Student: What is the target, and where does the binder sit on it?

Tutor: It is a PIN domain-containing protein from the Microgenomates group, possibly one domain of a longer chain. The site combines a helical surface with neighbouring loops.

Student: Here is the target sequence: MDRVVLDTDTLIDYSKGYAPWIDTAMQTGSIRPVLPTIVIAEFFASKTLDDPYEIEVADRTFALFDRQDLTEPIAKTLGGLLRHKTYPVGAGTADLIIAATALSLQAPLATRNTAHFRSIPGLAFFPKVLP

And here is the starting design, a 69-residue minibinder: MKTKKEVIVEKIKRLAKVAGKDEFPIYLDNFLLYLFFFAELGLSDEEYIKEVSKHFDALIRYIKDKQKQ

Structure prediction before any mutation:
Amino acid sequence: MDRVVLDTDTLIDYSKGYAPWIDTAMQTGSIRPVLPTIVIAEFFASKTLDDPYEIEVADRTFALFDRQDLTEPIAKTLGGLLRHKTYPVGAGTADLIIAATALSLQAPLATRNTAHFRSIPGLAFFPKVLP
Amino acid sequence: MKTKKEVIVEKIKRLAKVAGKDEFPIYLDNFLLYLFFFAELGLSDEEYIKEVSKHFDALIRYIKDKQKQ
């Protein structure tokens, strides 16, 4: 079962019903979605979560996925990206943490915006482009 | 019952009507990648058509919601 790292927009899409492929992939056992915990931070920043019910729904959504903290190995990968400046101009810190997570796990990134991440060496994308 | 080919052709034609001229190639490229993903899952033809249709319906909703902003 191959891991796939989700970015923030993909999680938002899933919460709105725009990404049913995630349910299909989990149900068939074809992939294991991985949620970097920085994505949780961005998700909460993008929503008004004043209502305990909405917080509970968000927490149940996160619980569907394997959560991946910013570990020391991932932080070292991130440091490499920052040191060598191998990222697009204007990339935010959260984007770089997400990319470093995918690189460190050797897993592709599921994102609607591949152009945003394209310059990062070694980063693969989901779905995989076939010849 | 429609074949996989007939379903895919119908979906592509409908996508062309819903998407703007400049956005259609982008949405089509994305849709095709998911068709290939679903094809690798070992689904029966009926299951494949069901999953493709579910994904397509979500894509159409996304496009229409983006058009409303």

How are mutations judged?

Tutor: Every structure and every effect on binding comes from a model that predicts and rates the interface, so nothing is measured. Each step mutates the working design, meaning the best binder so far, and is compared with it.

Student: The first step is p.Arg61His, in the binder's third helix. Arg61 hydrogen-bonds to the backbone of target Gly17 and lies against target Tyr18. What happens?

Tutor: There is a predicted loss, so arginine stays. Histidine only grazes Tyr18 and lacks the hydrogen bond, probably because it is too short to reach that loop's backbone.

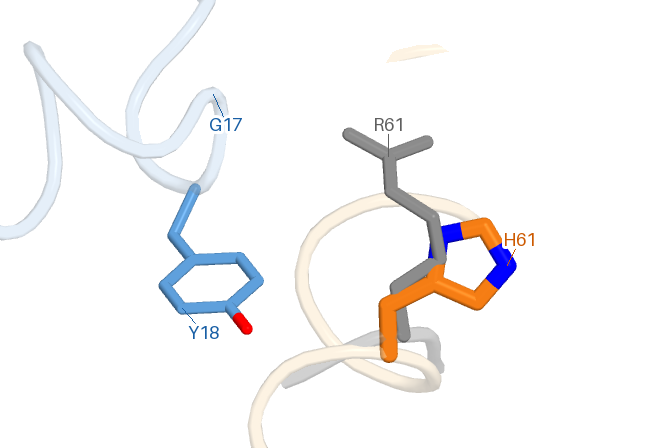
The p.Arg61His site, with the old side chain in gray, the new one in orange, and target Gly17 and Tyr18 in blue. Dashes in these pictures mark polar contacts in a single prediction; some don't hold up in repeat predictions, and the text doesn't count them.

Student: What about p.Phe37Tyr, in the second helix? Phe37 rests against target Ala25 and Phe126.

Tutor: It brings a predicted gain and enters the working design. Tyr37 keeps the Phe126 contact and hydrogen-bonds to target Ser30, though the Ala25 contact fades, as does that between binder Phe38 and target Thr24. The added hydroxyl seems to find a polar partner while the ring keeps its aromatic neighbour.

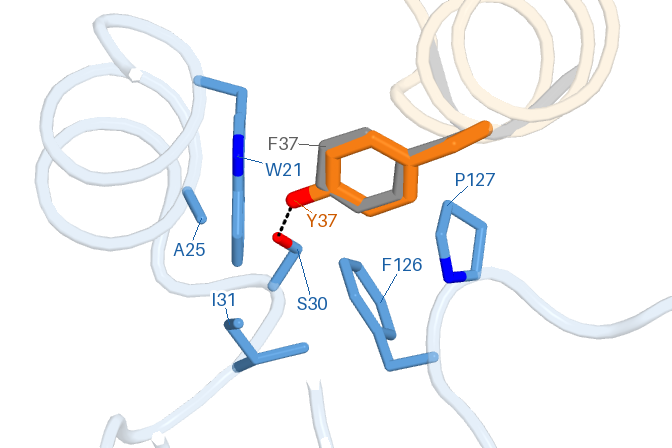
The p.Phe37Tyr site, with target residues including Ala25, Ser30 and Phe126.

Student: Next is p.Tyr37Leu/p.Arg61Phe. Tyr37 engages target Ser30 and Phe126, and Arg61 engages target Gly17 and Tyr18.

Tutor: The predicted loss is large, and the model cannot place the binder reliably. Neither new side chain can form its predecessor's hydrogen bond, which may matter, but their effects cannot be separated.

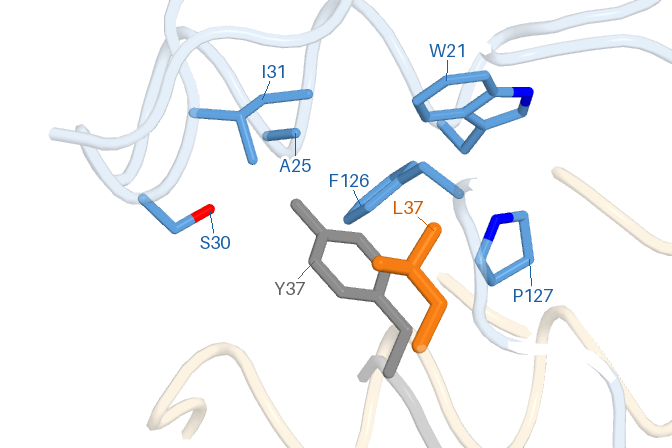
A view of p.Tyr37Leu near target Ala25, Ser30 and Phe126.

Student: In the second helix, Tyr34 hydrogen-bonds to target Trp21 and nestles against both it and target Pro127. How does p.Tyr34Ile fare?

Tutor: It gives a large predicted loss. Ile34 still touches Trp21, but the hydrogen bond and the Pro127 contact go. The binder shifts, and its Tyr62 leaves target Arg112. A short, branched side chain apparently cannot bridge the helix and loop as tyrosine does.

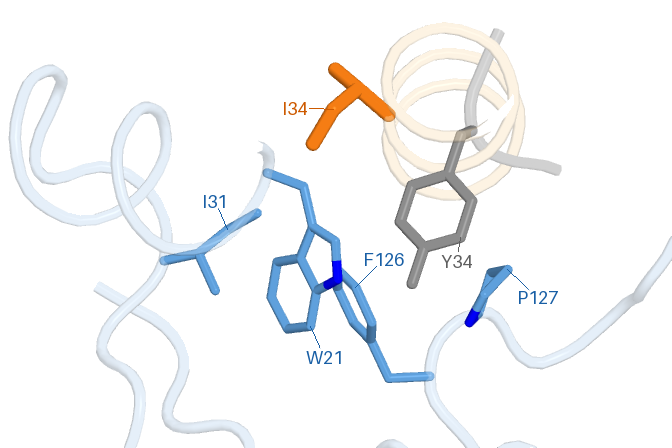
The mutation p.Tyr34Ile among target Trp21, Ile31, Phe126 and Pro127.

Student: Leu41, further along that binder helix, only brushes target Thr24, Thr28 and Ser30. What does p.Leu41Tyr do?

Tutor: A large loss is predicted, with no dependable binding arrangement. Tyrosine may be too bulky or polar for this spot, though there are no trustworthy contacts to confirm that.

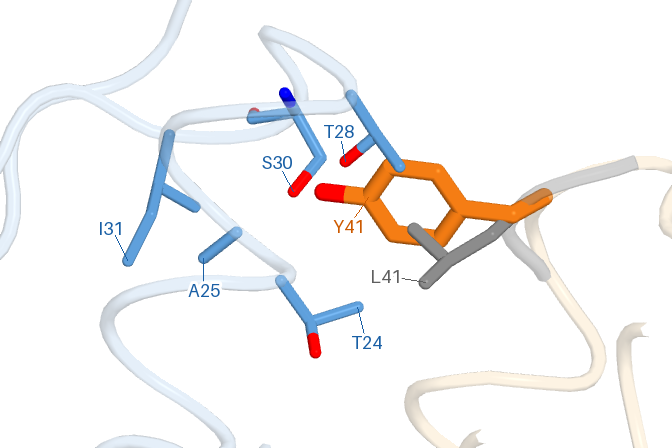
The p.Leu41Tyr variant laid onto the earlier design's pose, near target Thr24, Thr28 and Ser30.

Student: And p.Phe36Met? That second-helix phenylalanine leans on target Leu130.

Tutor: Predicted binding is essentially unchanged, and the working design keeps Phe36. Methionine also reaches Leu130, which suggests that this contact needs no aromatic ring.

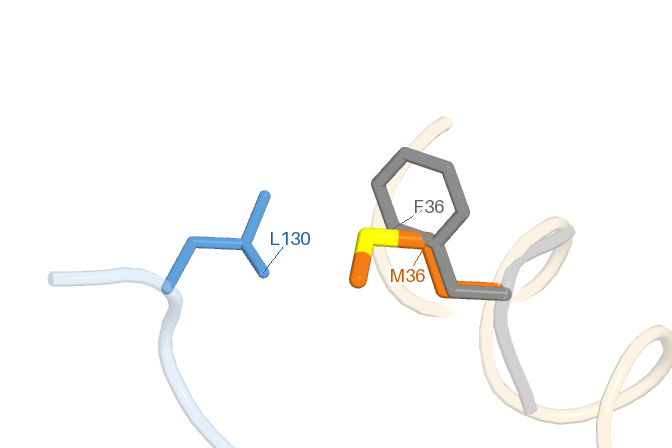
The p.Phe36Met site beside target Leu130.

Student: Lys54, in the third helix, lies against target Pro20. What comes of p.Lys54Arg?

Tutor: The prediction stays about level, so lysine remains. Arg54 keeps the Pro20 contact and adds a salt bridge to target Asp23, while binder Phe38 regains target Thr24. The new contacts bring no evident benefit, perhaps because pairing charges near the surface scarcely repays the cost of displacing their water.

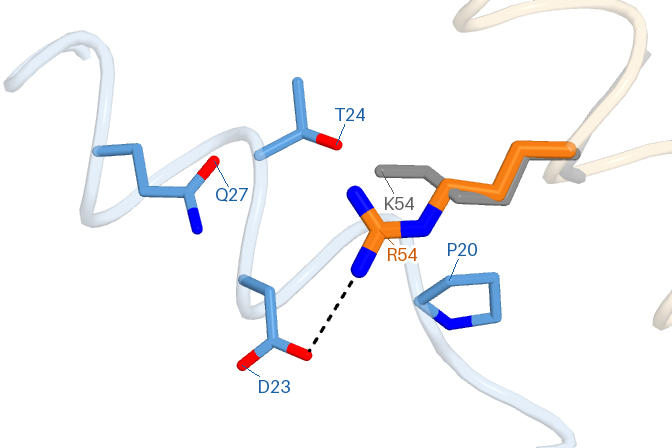
A view of p.Lys54Arg with target Pro20, Asp23, Thr24 and Gln27.

Student: Then comes p.Phe38Trp/p.Tyr62Phe. Phe38 touches target Trp21 from the second helix, and Tyr62 touches target Tyr18 and Arg112 from the third.

Tutor: Together they cause a large predicted loss and leave the binder's position uncertain. Tryptophan might crowd Trp21, or the hydroxyl of Tyr62 might be missed. Either mutation, or both, could be responsible.

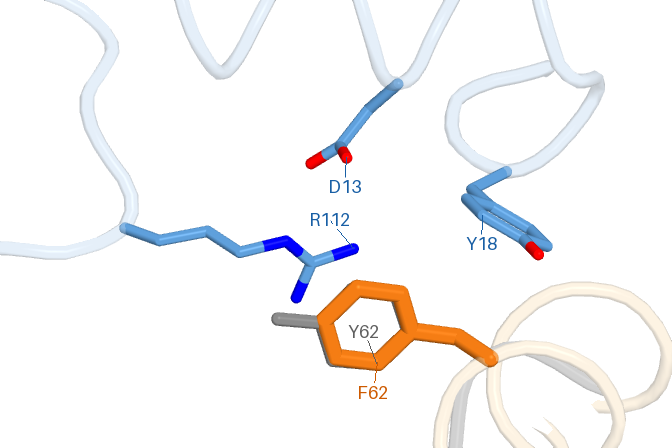
The p.Tyr62Phe mutation laid onto the earlier design's pose, with target Asp13, Tyr18 and Arg112.

Student: What about p.Tyr34Phe/p.Leu41Asn? Tyr34 has its hydrogen bond to target Trp21 and its ring against Trp21 and Pro127, while Leu41 skims target Thr24, Thr28 and Ser30.

Tutor: This is a large predicted loss. Phe34 keeps the ring contacts without the hydrogen bond, and Asn41 makes no lasting contact. The binder moves, and its Phe38 parts from Trp21. The missing hydroxyl and the loss of a hydrophobic leucine are both plausible causes.

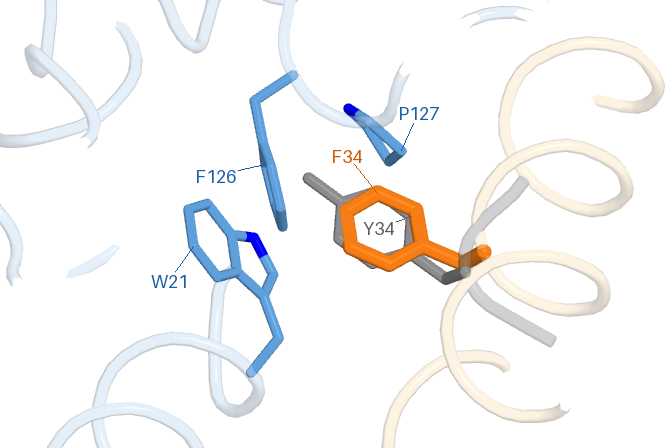
The p.Tyr34Phe site with target Trp21, Phe126 and Pro127.

Student: With p.Leu41Gly, the side chain that lightly touches target Thr24, Thr28 and Ser30 is removed. What follows?

Tutor: A large predicted loss follows, and the model settles on no convincing complex. Glycine may loosen the helix, or leucine may give support that its faint target contacts do not reveal.

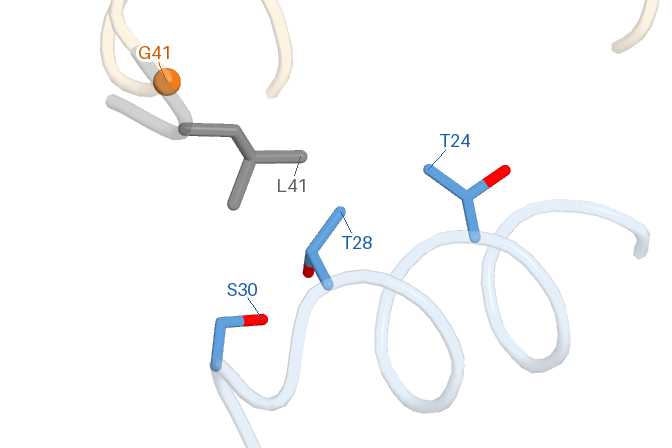
The mutation p.Leu41Gly near target Thr24, Thr28 and Ser30.

Student: Ala58, in the third helix, sits against target Tyr18 and Pro20. How does p.Ala58Gly turn out?

Tutor: The model predicts a large loss. Gly58 makes only glancing contact with target Gly17 and Tyr18. Alanine's methyl group probably fills a small space there, and alanine also favors a helix more than glycine does.

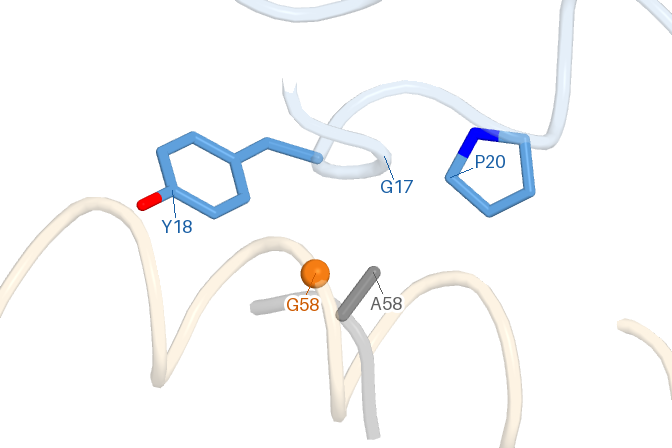
A view of p.Ala58Gly with target Gly17, Tyr18 and Pro20.

Student: And p.Phe38Asn, which replaces the ring lying against target Trp21?

Tutor: That produces a large predicted loss, with no reliable placement of the binder. A small polar amide is probably a poor substitute for a hydrophobic ring beside tryptophan, although the ring could also be supporting the binder's own fold.

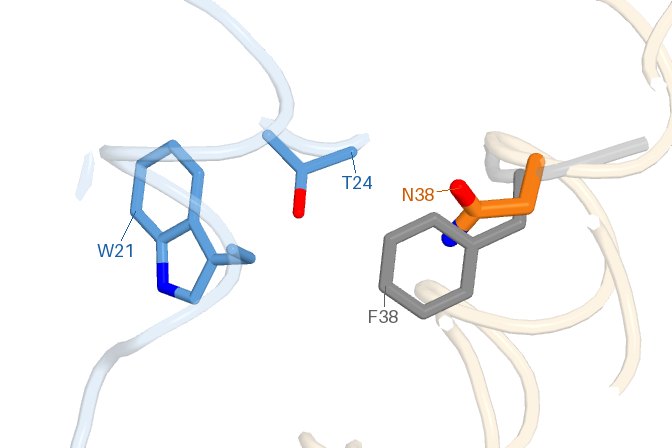
The p.Phe38Asn variant laid onto the earlier design's pose, beside target Trp21 and Thr24.

Student: What does p.Tyr34Leu do to the position that contacts target Trp21 and Pro127?

Tutor: The predicted loss is large, and the binding geometry becomes uncertain. Leucine, like isoleucine, lacks both ring and hydroxyl, so hydrophobicity alone seems insufficient. All the replacements for Tyr34 remove the hydroxyl, but none tests that change alone.

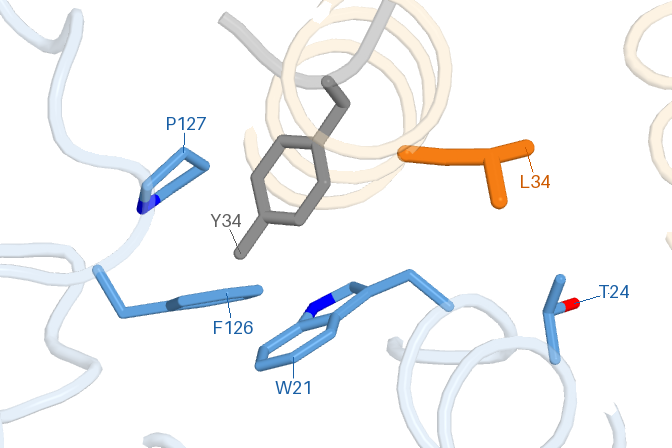
The p.Tyr34Leu site among target Trp21, Thr24, Phe126 and Pro127.

Student: Next is p.Lys54Gln/p.Arg61Leu. Lys54 meets target Pro20, and Arg61 meets target Tyr18 and the Gly17 backbone.

Tutor: The pair yields a large predicted loss, without a complex reliable enough to read contacts from. Losing arginine's backbone hydrogen bond would fit the other results at position 61, but both mutations remove a positive charge, and glutamine may contribute too.

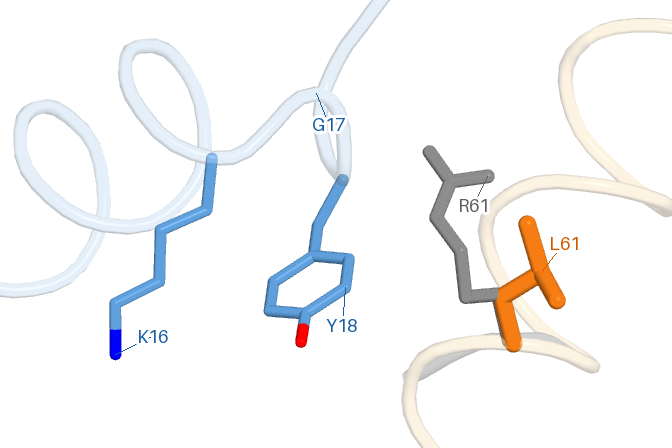
The p.Arg61Leu mutation laid onto the earlier design's pose, with target Lys16, Gly17 and Tyr18.

Student: How about p.Leu33Lys/p.Leu41Phe, both in the second helix? Leu33 rests on target Pro127, and Leu41 just reaches target Thr24, Thr28 and Ser30.

Tutor: It comes out as a predicted loss. Lys33 touches target Pro127 and Leu130, and Phe41 sits more fully against Thr24, Thr28 and Ser30. Binder Leu32 also gains target Leu130, and binder Tyr37 gains target Ala25. These added contacts do not explain the result.

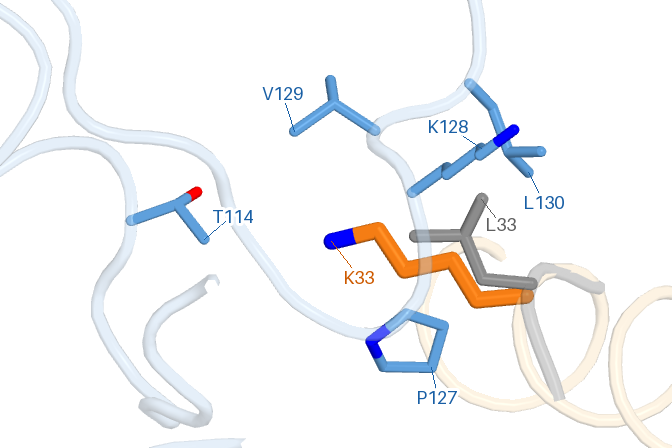
A view of p.Leu33Lys with target residues including Pro127, Lys128 and Leu130.

Student: Ala58 has its methyl against target Tyr18 and Pro20. What happens with p.Ala58Ser?

Tutor: There is a large predicted loss, even though Ser58 keeps both contacts and hydrogen-bonds to the Tyr18 backbone. Burying a hydroxyl may cost more than that bond returns. Serine also favors a helix less than alanine does, which would fit the glycine result.

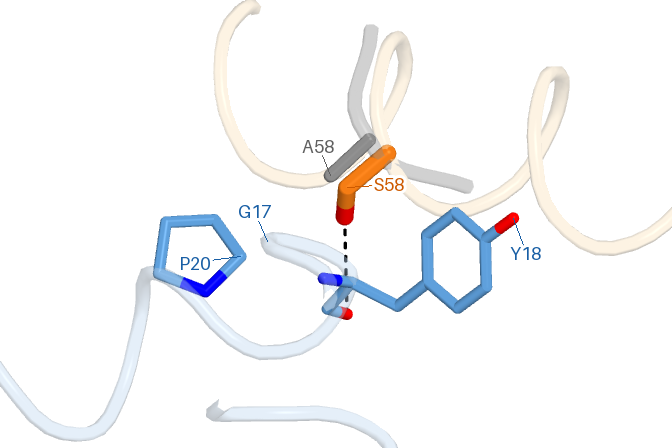
The p.Ala58Ser site with target Gly17, Tyr18 and Pro20.

Student: And p.Leu33Ala/p.Phe36Asp? Leu33 contacts target Pro127, and Phe36 contacts target Leu130.

Tutor: This is a predicted gain, and both mutations join the working design. Ala33 still touches Pro127, Asp36 has no persistent target partner, and binder Phe38 loses its contact with target Trp21. The contacts do not account for the gain. Trimming hydrophobic bulk at the edge may help the binder settle, but neither mutation can be credited alone.

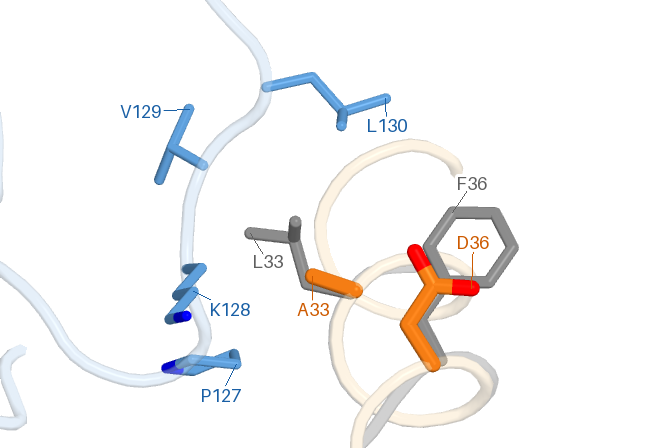
The mutations p.Leu33Ala/p.Phe36Asp beside target Pro127, Lys128, Val129 and Leu130.

Student: Which design is best overall?

Tutor: The one carrying p.Leu33Ala/p.Phe36Asp/p.Phe37Tyr, which shows a predicted gain over the start and a confidently modelled interface. Its sequence is: MKTKKEVIVEKIKRLAKVAGKDEFPIYLDNFLAYLDYFAELGLSDEEYIKEVSKHFDALIRYIKDKQKQ

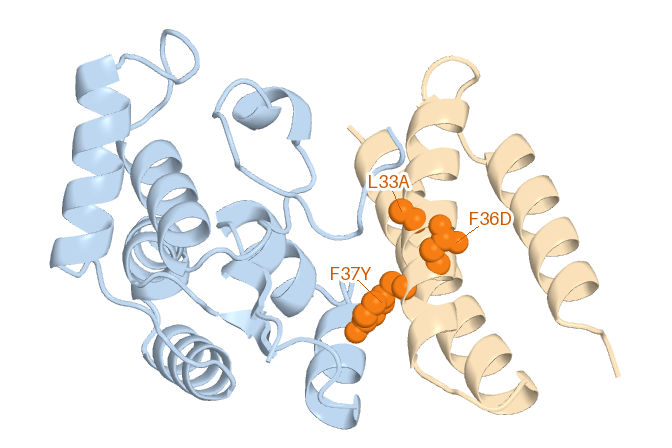
The whole final complex, with the target in pale blue, the binder in pale orange, and the side chains that differ from the start as orange spheres.

Student: So what does this target want from a binder?

Tutor: On the binder's second helix, the predictions favor tyrosines that combine ring contact with a hydrogen bond. Tyr34 bonds to target Trp21 and lies against target Pro127, while Tyr37 bonds to target Ser30 and lies against target Phe126.

On the third helix, they favor small, nonpolar Ala58 against target Tyr18 and Pro20, and the long hydrogen-bond donor Arg61 reaching the target's Gly17 backbone. Lysine and arginine serve about equally at binder position 54. Binder Glu51 bonds to target Thr24, binder Asp65 bonds to target Tyr18, and binder Tyr62 touches target Tyr18 and Arg112, though no step isolates their worth.

The predictions also favor keeping the binder's hydrophobic Phe38 and Leu41, despite their lack of firm target contact in the final model, whereas positions 33 and 36 do better as alanine and aspartate together. They argue against aliphatic residues at 34, glycine or serine at 58, replacing Arg61, asparagine at 38, and glycine or tyrosine at 41. On this surface, an extra contact or hydrogen bond does not by itself mean a predicted gain.